# Nanobody substitutions against a Bacteroidales nucleotidyl transferase domain

The target was a polymerase nucleotidyl transferase domain-containing protein from Bacteroidales.

Target sequence: MQMRKDDILISLRALIKQVMPAGTKVFLFGLQARGDVHDESDWDILILLDKEKITSADFDTYAYPLVDLGWQFGEYFSTKLYTFTEWMKRKGTPFFKNVELDAIELELR

Starting nanobody, numbered sequentially: QVQLVESGGGLVQAGGSLRLSCAASGITDRIKPMGWYRQAPGKERELVAGIQVDDSTTYYADSVKGRFTISRDNAKNTVYLQMNSLKPEDTAVYYCAAMVPRRKKSQYWGQGTQVTVSS

Predicted starting complex, target first:
């Protein structure tokens, strides 16, 4: 339902603004980004951090609040976490190409 | 349909350990995340720890980081919460939670297991 999706996106964007440090990029990709929603569709979230290496603490800081928000809506936010450098090393892979095709930037504004 | 059964709760002294188990049964091959929530009297439900089934990524609340460990036995669709260095503040009902791809009902919750930590 479009109205419910809009409410979820509003809450998601607000949480991203609250939690994510400057220089972070956050993307919605996959079926939810294209609007090709099915009964079994997840919310695919990509987070690119402006740092040299991902640590386990980064999942607690950046993935945990999104997953918790998803549970509040009855949605699964499948969160992928990379640095910009690690993400760029995947250039040319099917995953990288699929994200580039679909992605909607969430941290704008 | 999915059913979740928690076990392992009880009364323990501060500094002690407990291990919670959550066994999933039914149509479980589509479960994507599993995790543990807790709720103390008069407080809101808190996500304690979660695990993404696909890649085994884990995440924890700040209040339990370093003391609690979530793990999963893929063969048995069972998730564990190892709770060490327990504090009275950890006293709560602990709920196992799982999500299955969206149908009429996408969230499944156990009945909860009581954990009481005495000082």
């Amino acid at each position: 339902m479009q109205m419910r999706k809009d409410d979820i996106l509003i809450s998601l964007r607000a949480l991203i603004k609250q939690v994510m440090p400057a220089g972070t990029k956050v993307f919605l990709f996959g079926l939810q980004a294209r609007g090709d929603v099915h009964d079994e569709s997840d919310w695919d979230i990509l987070i690119l951090l402006d740092k040299e290496k991902i640590t386990s603490a980064d999942f607690d800081t950046y993935a945990y609040p999104l997953v918790d928000l998803g549970w509040q809506f009855g949605e699964y936010f499948s969160t992928k976490l990379y640095t910009f450098t690690e993400w760029m090393k995947r250039k040319g892979t099917p995953f990288f190409k699929n994200v580039e095709l679909d992605a909607i930037e969430l941290e704008l504004r | 349909q999915v059913q979740l059964v928690e076990s392992g709760g009880g009364l323990v002294q501060a500094g002690g350990s407990l291990r919670l188990s959550c066994a999933a049964s039914g149509i479980t091959d589509r479960i994507k995340p599993m995790g543990w929530y807790r709720q103390a009297p008069g407080k809101e439900r808190e996500l304690v720890a979660g695990i993404q089934v696909d890649d085994s990524t884990t995440y924890y609340a700040d209040s339990v980081k370093g003391r609690f460990t979530i793990s999963r036995d893929n063969a048995k669709n069972t998730v564990y919460l190892q709770m060490n260095s327990l504090k009275p503040e950890d006293t709560a009902v602990y709920y196992c939670a799982a999500m299955v791809p969206r149908r009429k009902k996408s969230q499944y919750w156990g009945q909860g297991t009581q954990v009481t930590v005495s000082s």

Nothing was measured in the lab: every structure and outcome here is a computational prediction.

## 1. P33F + T58S

The binder's Pro33, in CDR1, lay against the target's Trp71 and Tyr76, while Thr58 in CDR2 only grazed target Phe59 and Asp60. Predicted binding improved, and both substitutions were kept. Phe33 held both aromatic contacts and reached target Val67, and binder Asp54 gained a salt bridge to target Lys80. Ser58 stayed peripheral, so fuller hydrophobic packing at 33 seemed the likelier cause.

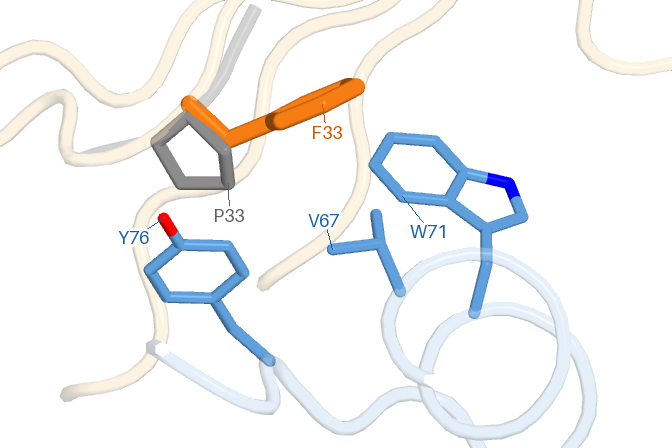
P33F beside target Val67, Trp71 and Tyr76, with the old side chain gray, the new one orange and target residues blue. Only one of the repeated predictions is pictured each time, with dashes for its possible hydrogen bonds; the text counts only contacts that most of the models share.

## 2. D55S + S58D

In CDR2, Asp55 formed a salt bridge with target Lys80, and Ser58 made little contact. The variant reduced predicted binding. Ser55 found no stable partner, binder Asp54 also lost Lys80, and Asp58 remained marginal. Losing those charge pairs may have been the cost.

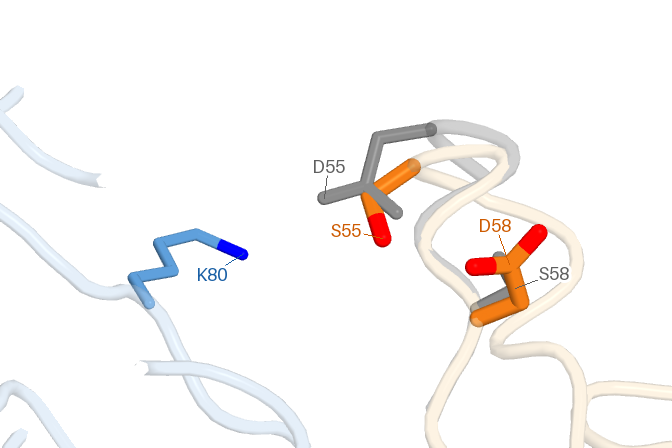
D55S and S58D, shown with target Lys80.

## 3. M99T + S106N

Met99 in CDR3 rested on target Trp71, Glu75 and Tyr76, and Ser106 hydrogen-bonded to the backbone of target Gly74. Predicted binding fell. Asn106 preserved that bond, but Thr99 reached only Tyr76, and the binder's framework Tyr37 lost its hydrogen bond to target Asp68. Threonine was probably too short to cover methionine's patch.

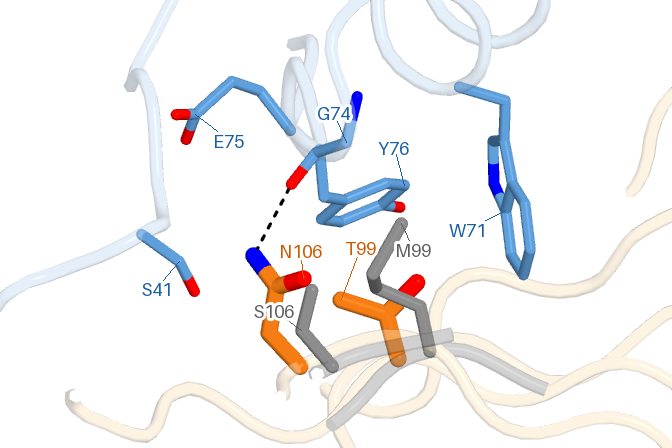
M99T and S106N near target Trp71, Gly74, Glu75 and Tyr76.

## 4. K32P

Lys32 in CDR1 paired with target Asp42 and leaned on Tyr76. This substitution alone reduced predicted binding. Pro32 still met Tyr76, but the salt bridge went, as did the hydrogen bonds from binder Tyr37 and Ser106. Besides removing a charge, proline's constrained backbone may have altered how the binder sat.

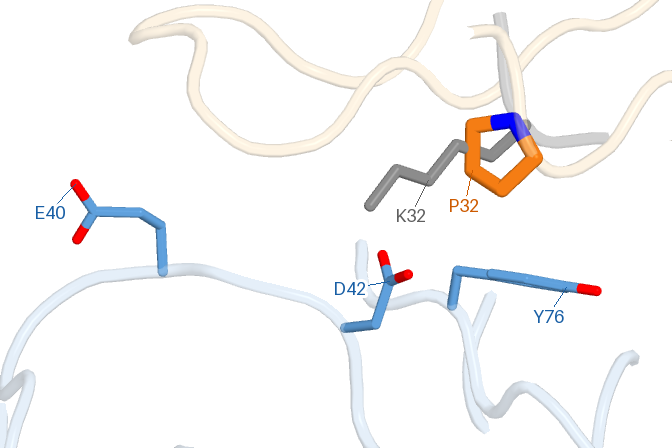
K32P with target Glu40, Asp42 and Tyr76.

## 5. Q52E + M99R

Gln52 in CDR2 hydrogen-bonded to target Tyr76 and Thr79, and Met99 covered the patch beside target Trp71. Together the substitutions lowered predicted binding. Glu52 kept only the Tyr76 bond. Arg99 gained a salt bridge to target Asp42 and a bond to the Gly74 backbone, but left Trp71, and binder Lys32, Tyr37 and Ser106 all lost contacts. The new polar pairings perhaps could not repay the lost packing.

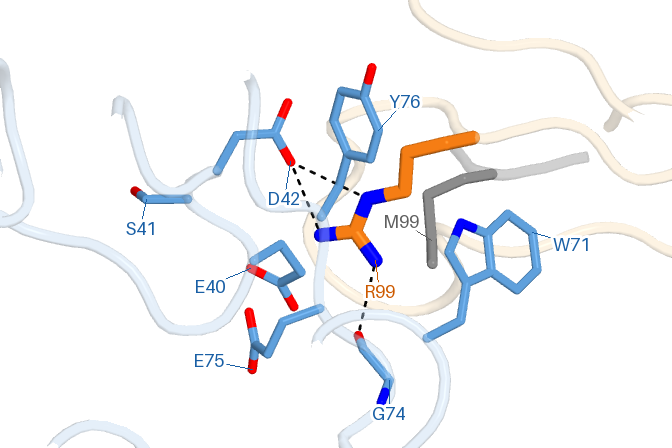
M99R among target Asp42, Trp71, Gly74, Glu75 and Tyr76.

## 6. Y59R + A98G

The binder's Tyr59, in CDR2, spread over the target's helical Phe59, Asp60, Ala63, Tyr64 and Val67, whereas Ala98 in CDR3 just brushed Trp71. Predicted binding dropped sharply. No reliable pose emerged, so contacts could not explain why. A charge on a largely hydrophobic surface or a glycine loosening CDR3 could each have contributed.

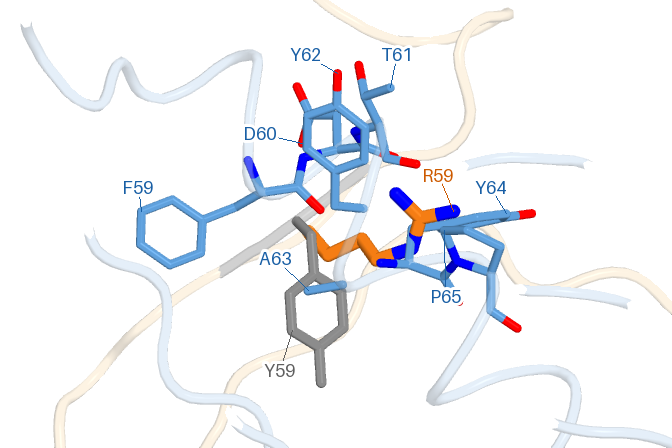
Y59R laid onto the earlier design's pose, beside target Phe59, Asp60, Ala63 and Tyr64.

## 7. F33Q + R102H

Phe33 sat against target Val67, Trp71 and Tyr76, and Arg102 in CDR3 against target Glu40. The pair improved predicted binding and became the best design so far. Gln33 hydrogen-bonded to Trp71 while staying against Tyr76, His102 retained Glu40, and binder Arg103 picked up target Asp39. An amide may suit these aromatics because they carry polar groups too, although neither substitution was tested alone.

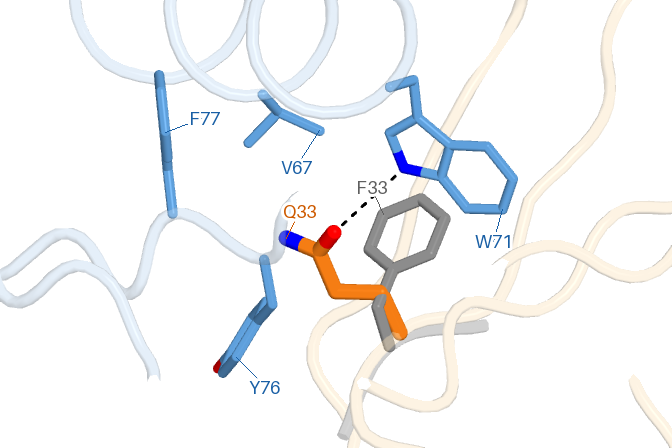
F33Q with target Val67, Trp71, Tyr76 and Phe77.

## 8. P101A

Pro101 in CDR3 rested on target Tyr76. Predicted binding was essentially unchanged, and the substitution was not kept. Ala101 only skimmed target Glu40, while binder Gln52 gained a hydrogen bond to target Thr79. The proline's contact appeared dispensable.

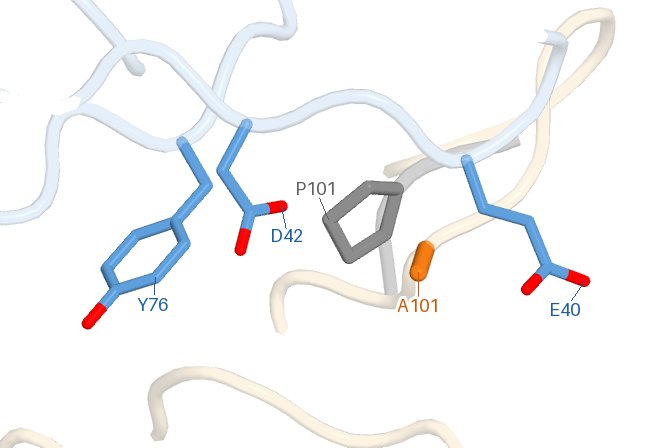
P101A near target Glu40, Asp42 and Tyr76.

## 9. Q33F + Q107L

Gln33 hydrogen-bonded to target Trp71 and touched Tyr76. Gln107 in CDR3 bonded to the Trp71 backbone and lay against that residue and Gly74. A large reduction in predicted binding followed, leaving no trustworthy pose. Phe33 had been accommodated earlier, which cast suspicion on Leu107, a side chain unable to hydrogen-bond, though the two effects were not separated.

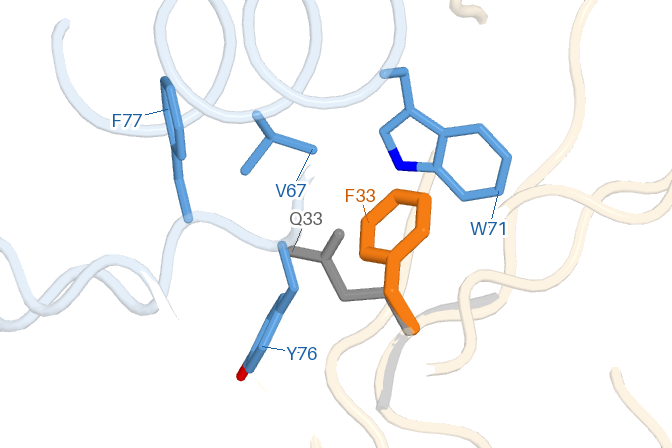
Q33F laid onto the earlier design's pose, with target Val67, Trp71, Tyr76 and Phe77.

## 10. Q52E

In the best design so far, Gln52 only skirted the target from Tyr76 to Thr79. On its own, the substitution improved predicted binding and was carried forward. Glu52 hydrogen-bonded to Tyr76, and a carboxylate is plausibly the better acceptor for a tyrosine hydroxyl. The gain came although binder Lys32 lost its salt bridge to target Asp42, and binder Asp54 and Asp55 lost theirs to Lys80, so these were not essential. It also pointed to Arg99 as the likelier liability in variant 5.

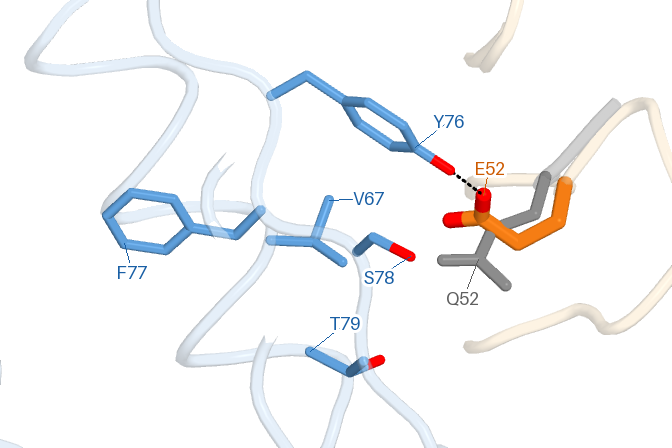
Q52E beside target Tyr76, Phe77, Ser78 and Thr79.

## 11. P101T + R103K

Pro101 touched target Tyr76, and its CDR3 neighbor Arg103 was only loosely near target Glu40. The variant left predicted binding about the same and was set aside. Thr101 grazed target Asp42 and Tyr76, and Lys103 remained marginal, suggesting a tolerant stretch of loop.

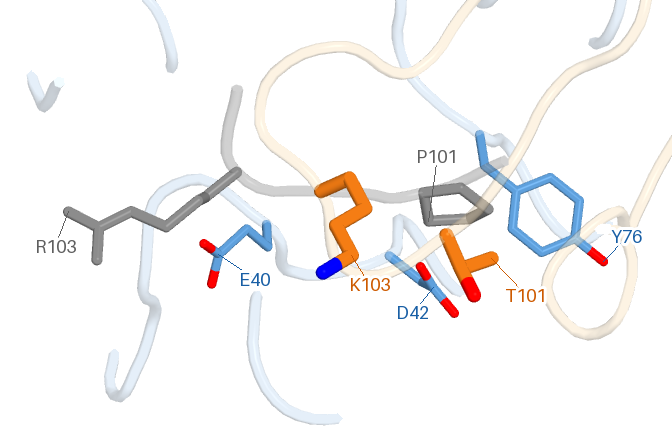
P101T and R103K with target Glu40, Asp42 and Tyr76.

## 12. E52D + Y59S

Glu52 hydrogen-bonded to target Tyr76, and binder Tyr59 covered target Tyr64 and Val67. Predicted binding was reduced. Asp52, a methylene shorter, lost the bond, and Ser59 met target Phe59 and Tyr64 but not Val67. Binder Gln33 and Leu47 took up Val67 and Lys32 regained its salt bridge, apparently too little to offset the shorter side chains.

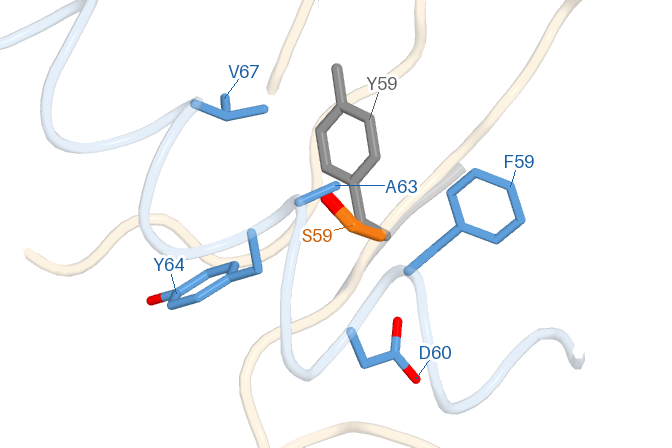
Y59S against target Phe59, Tyr64 and Val67.

## 13. Y59L + Q107M

Binder Tyr59 lay on target Tyr64 and Val67, and Gln107 bonded to the target's Trp71 backbone. Here predicted binding declined. Leu59 kept the helix contacts and added target Ala63, but Met107 lost the hydrogen bond and the Gly74 contact. Binder Trp109 also left Trp71, as Gln33 and Leu47 settled against it. Losing the amide at 107, as in variant 9, was a plausible cause, as was losing the ring at 59.

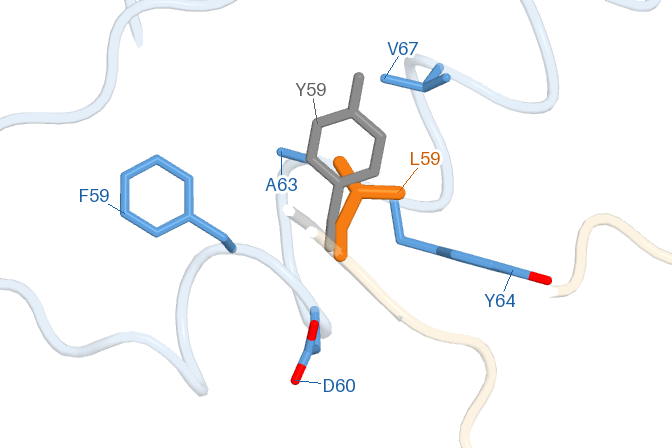
Y59L with target Ala63, Tyr64 and Val67.

## 14. T57Y

Thr57 in CDR2 touched only target Phe59. The substitution improved predicted binding and was retained. Tyr57 packed against target Phe59 and Ala63 and hydrogen-bonded to the Thr79 backbone. Binder Glu52 settled against Tyr76, and Asp55 recovered its salt bridge to Lys80. Tyrosine seemed to bridge helix and strand, its ring on the hydrophobic surface and its hydroxyl reaching the backbone.

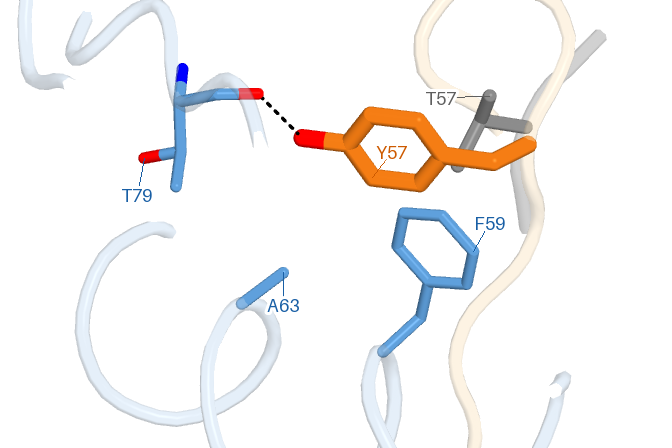
T57Y among target Phe59, Ala63 and Thr79.

## 15. K32Y + Y59G

Lys32 leaned on target Tyr76, and binder Tyr59 on target Tyr64 and Val67. Predicted binding was greatly reduced. The pose shifted, leaving Tyr32 without a stable contact and Gly59 only just reaching target Asp68 and Trp71. Binder Tyr57 picked up Tyr64, but framework Tyr37 and Leu47 lost their hydrogen bonds to Asp68 and Tyr64. Removing the side chain at 59 probably took away a support, though Tyr32 may have contributed.

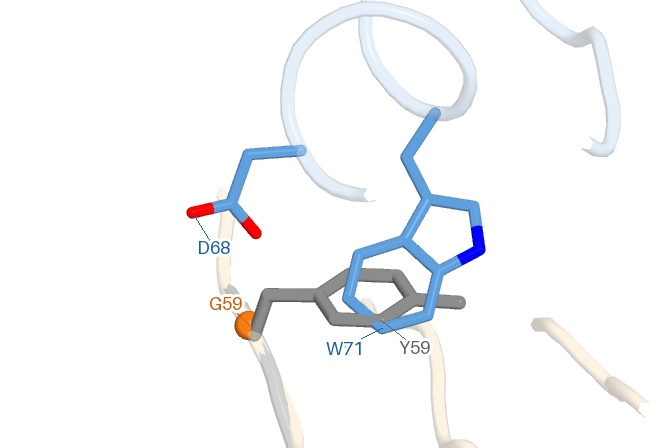
Y59G with target Asp68 and Trp71, the old binder laid onto the new pose.

## 16. E52F + M99F

Glu52 bonded to and rested on target Tyr76, while Met99 spanned target Trp71, Glu75 and Tyr76. The result was a steep fall in predicted binding. Phe52 contacted target Ala63, Val67 and Tyr76 but could not hydrogen-bond, and Phe99 missed Trp71. Binder Gln33 lost its bond to the target's Phe77 backbone, Tyr37 lost Asp68, and Tyr57 left Ala63. Rigid rings may have crowded a site that suited flexible side chains.

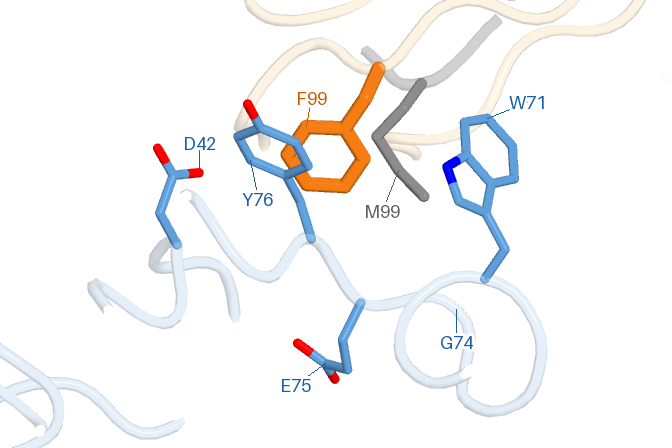
M99F near target Trp71, Gly74, Glu75 and Tyr76.

## 17. Y59W + Y108Q

Binder Tyr59 rested on target Tyr64 and Val67, and Tyr108 in CDR3 hardly reached target Trp71. These substitutions reduced predicted binding. Trp59 kept the same partners and Gln108 stayed peripheral, so their own contacts explained little. Binder Tyr57 lost target Ala63, perhaps nudged by the larger indole.

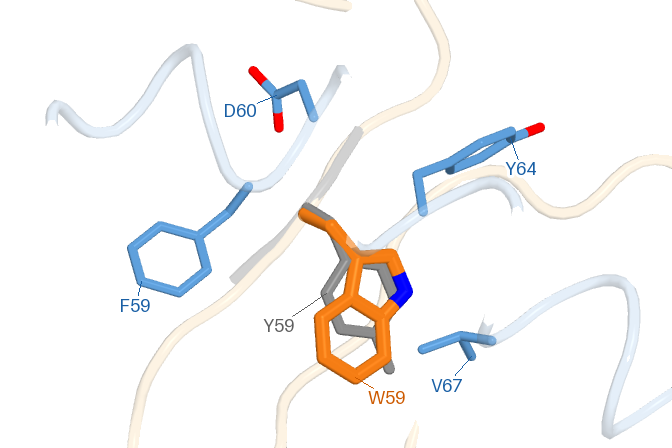
Y59W with target Phe59, Asp60, Tyr64 and Val67.

## The best design and what the target wants

Variant 14 was the best overall, carrying P33Q + Q52E + T57Y + T58S + R102H. Its predicted binding was far better than the starting design's, and its interface was modelled with confidence.

Final sequence: QVQLVESGGGLVQAGGSLRLSCAASGITDRIKQMGWYRQAPGKERELVAGIEVDDSYSYYADSVKGRFTISRDNAKNTVYLQMNSLKPEDTAVYYCAAMVPHRKKSQYWGQGTQVTVSS

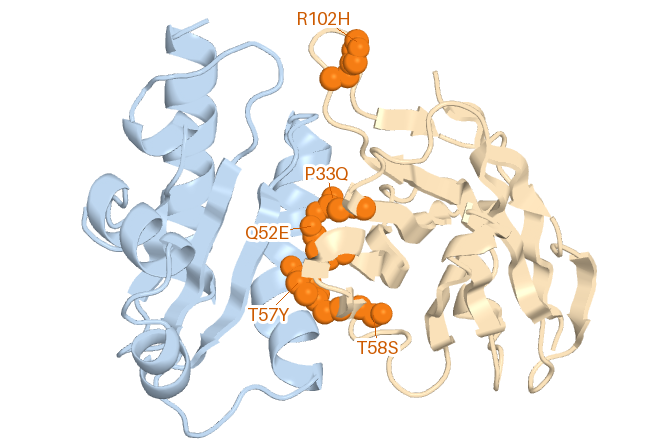
The final complex, with the target pale blue, the binder pale orange and side chains that differ from the start as orange spheres.

The predictions favored side chains that both pack and hydrogen-bond around the target's Trp71 and Tyr76: glutamine at binder positions 33 and 107, and glutamate at 52. Beside them, flexible Met99 covered both aromatics, and every replacement lost Trp71. The target's helical face from Phe59 to Val67 suited tyrosines at binder 57 and 59. Support for Glu52 and Tyr57 was the most direct, since each improved predicted binding alone, whereas 33, 59, 99 and 107 were only changed in pairs.

The binder's framework also carried the modelled interface, with Tyr37 on target Asp68, Leu47 on Tyr64, Tyr60 and Lys65 on Asp60, and Trp109 on Trp71. Salt bridges, such as binder Asp55 to target Lys80, appeared secondary, and binder positions 101 and 103 tolerated change. The predictions argued against proline at binder 32 and, less directly, against replacing Tyr59 or Met99, shortening Glu52 or making it aromatic, and putting a hydrophobic residue at 107.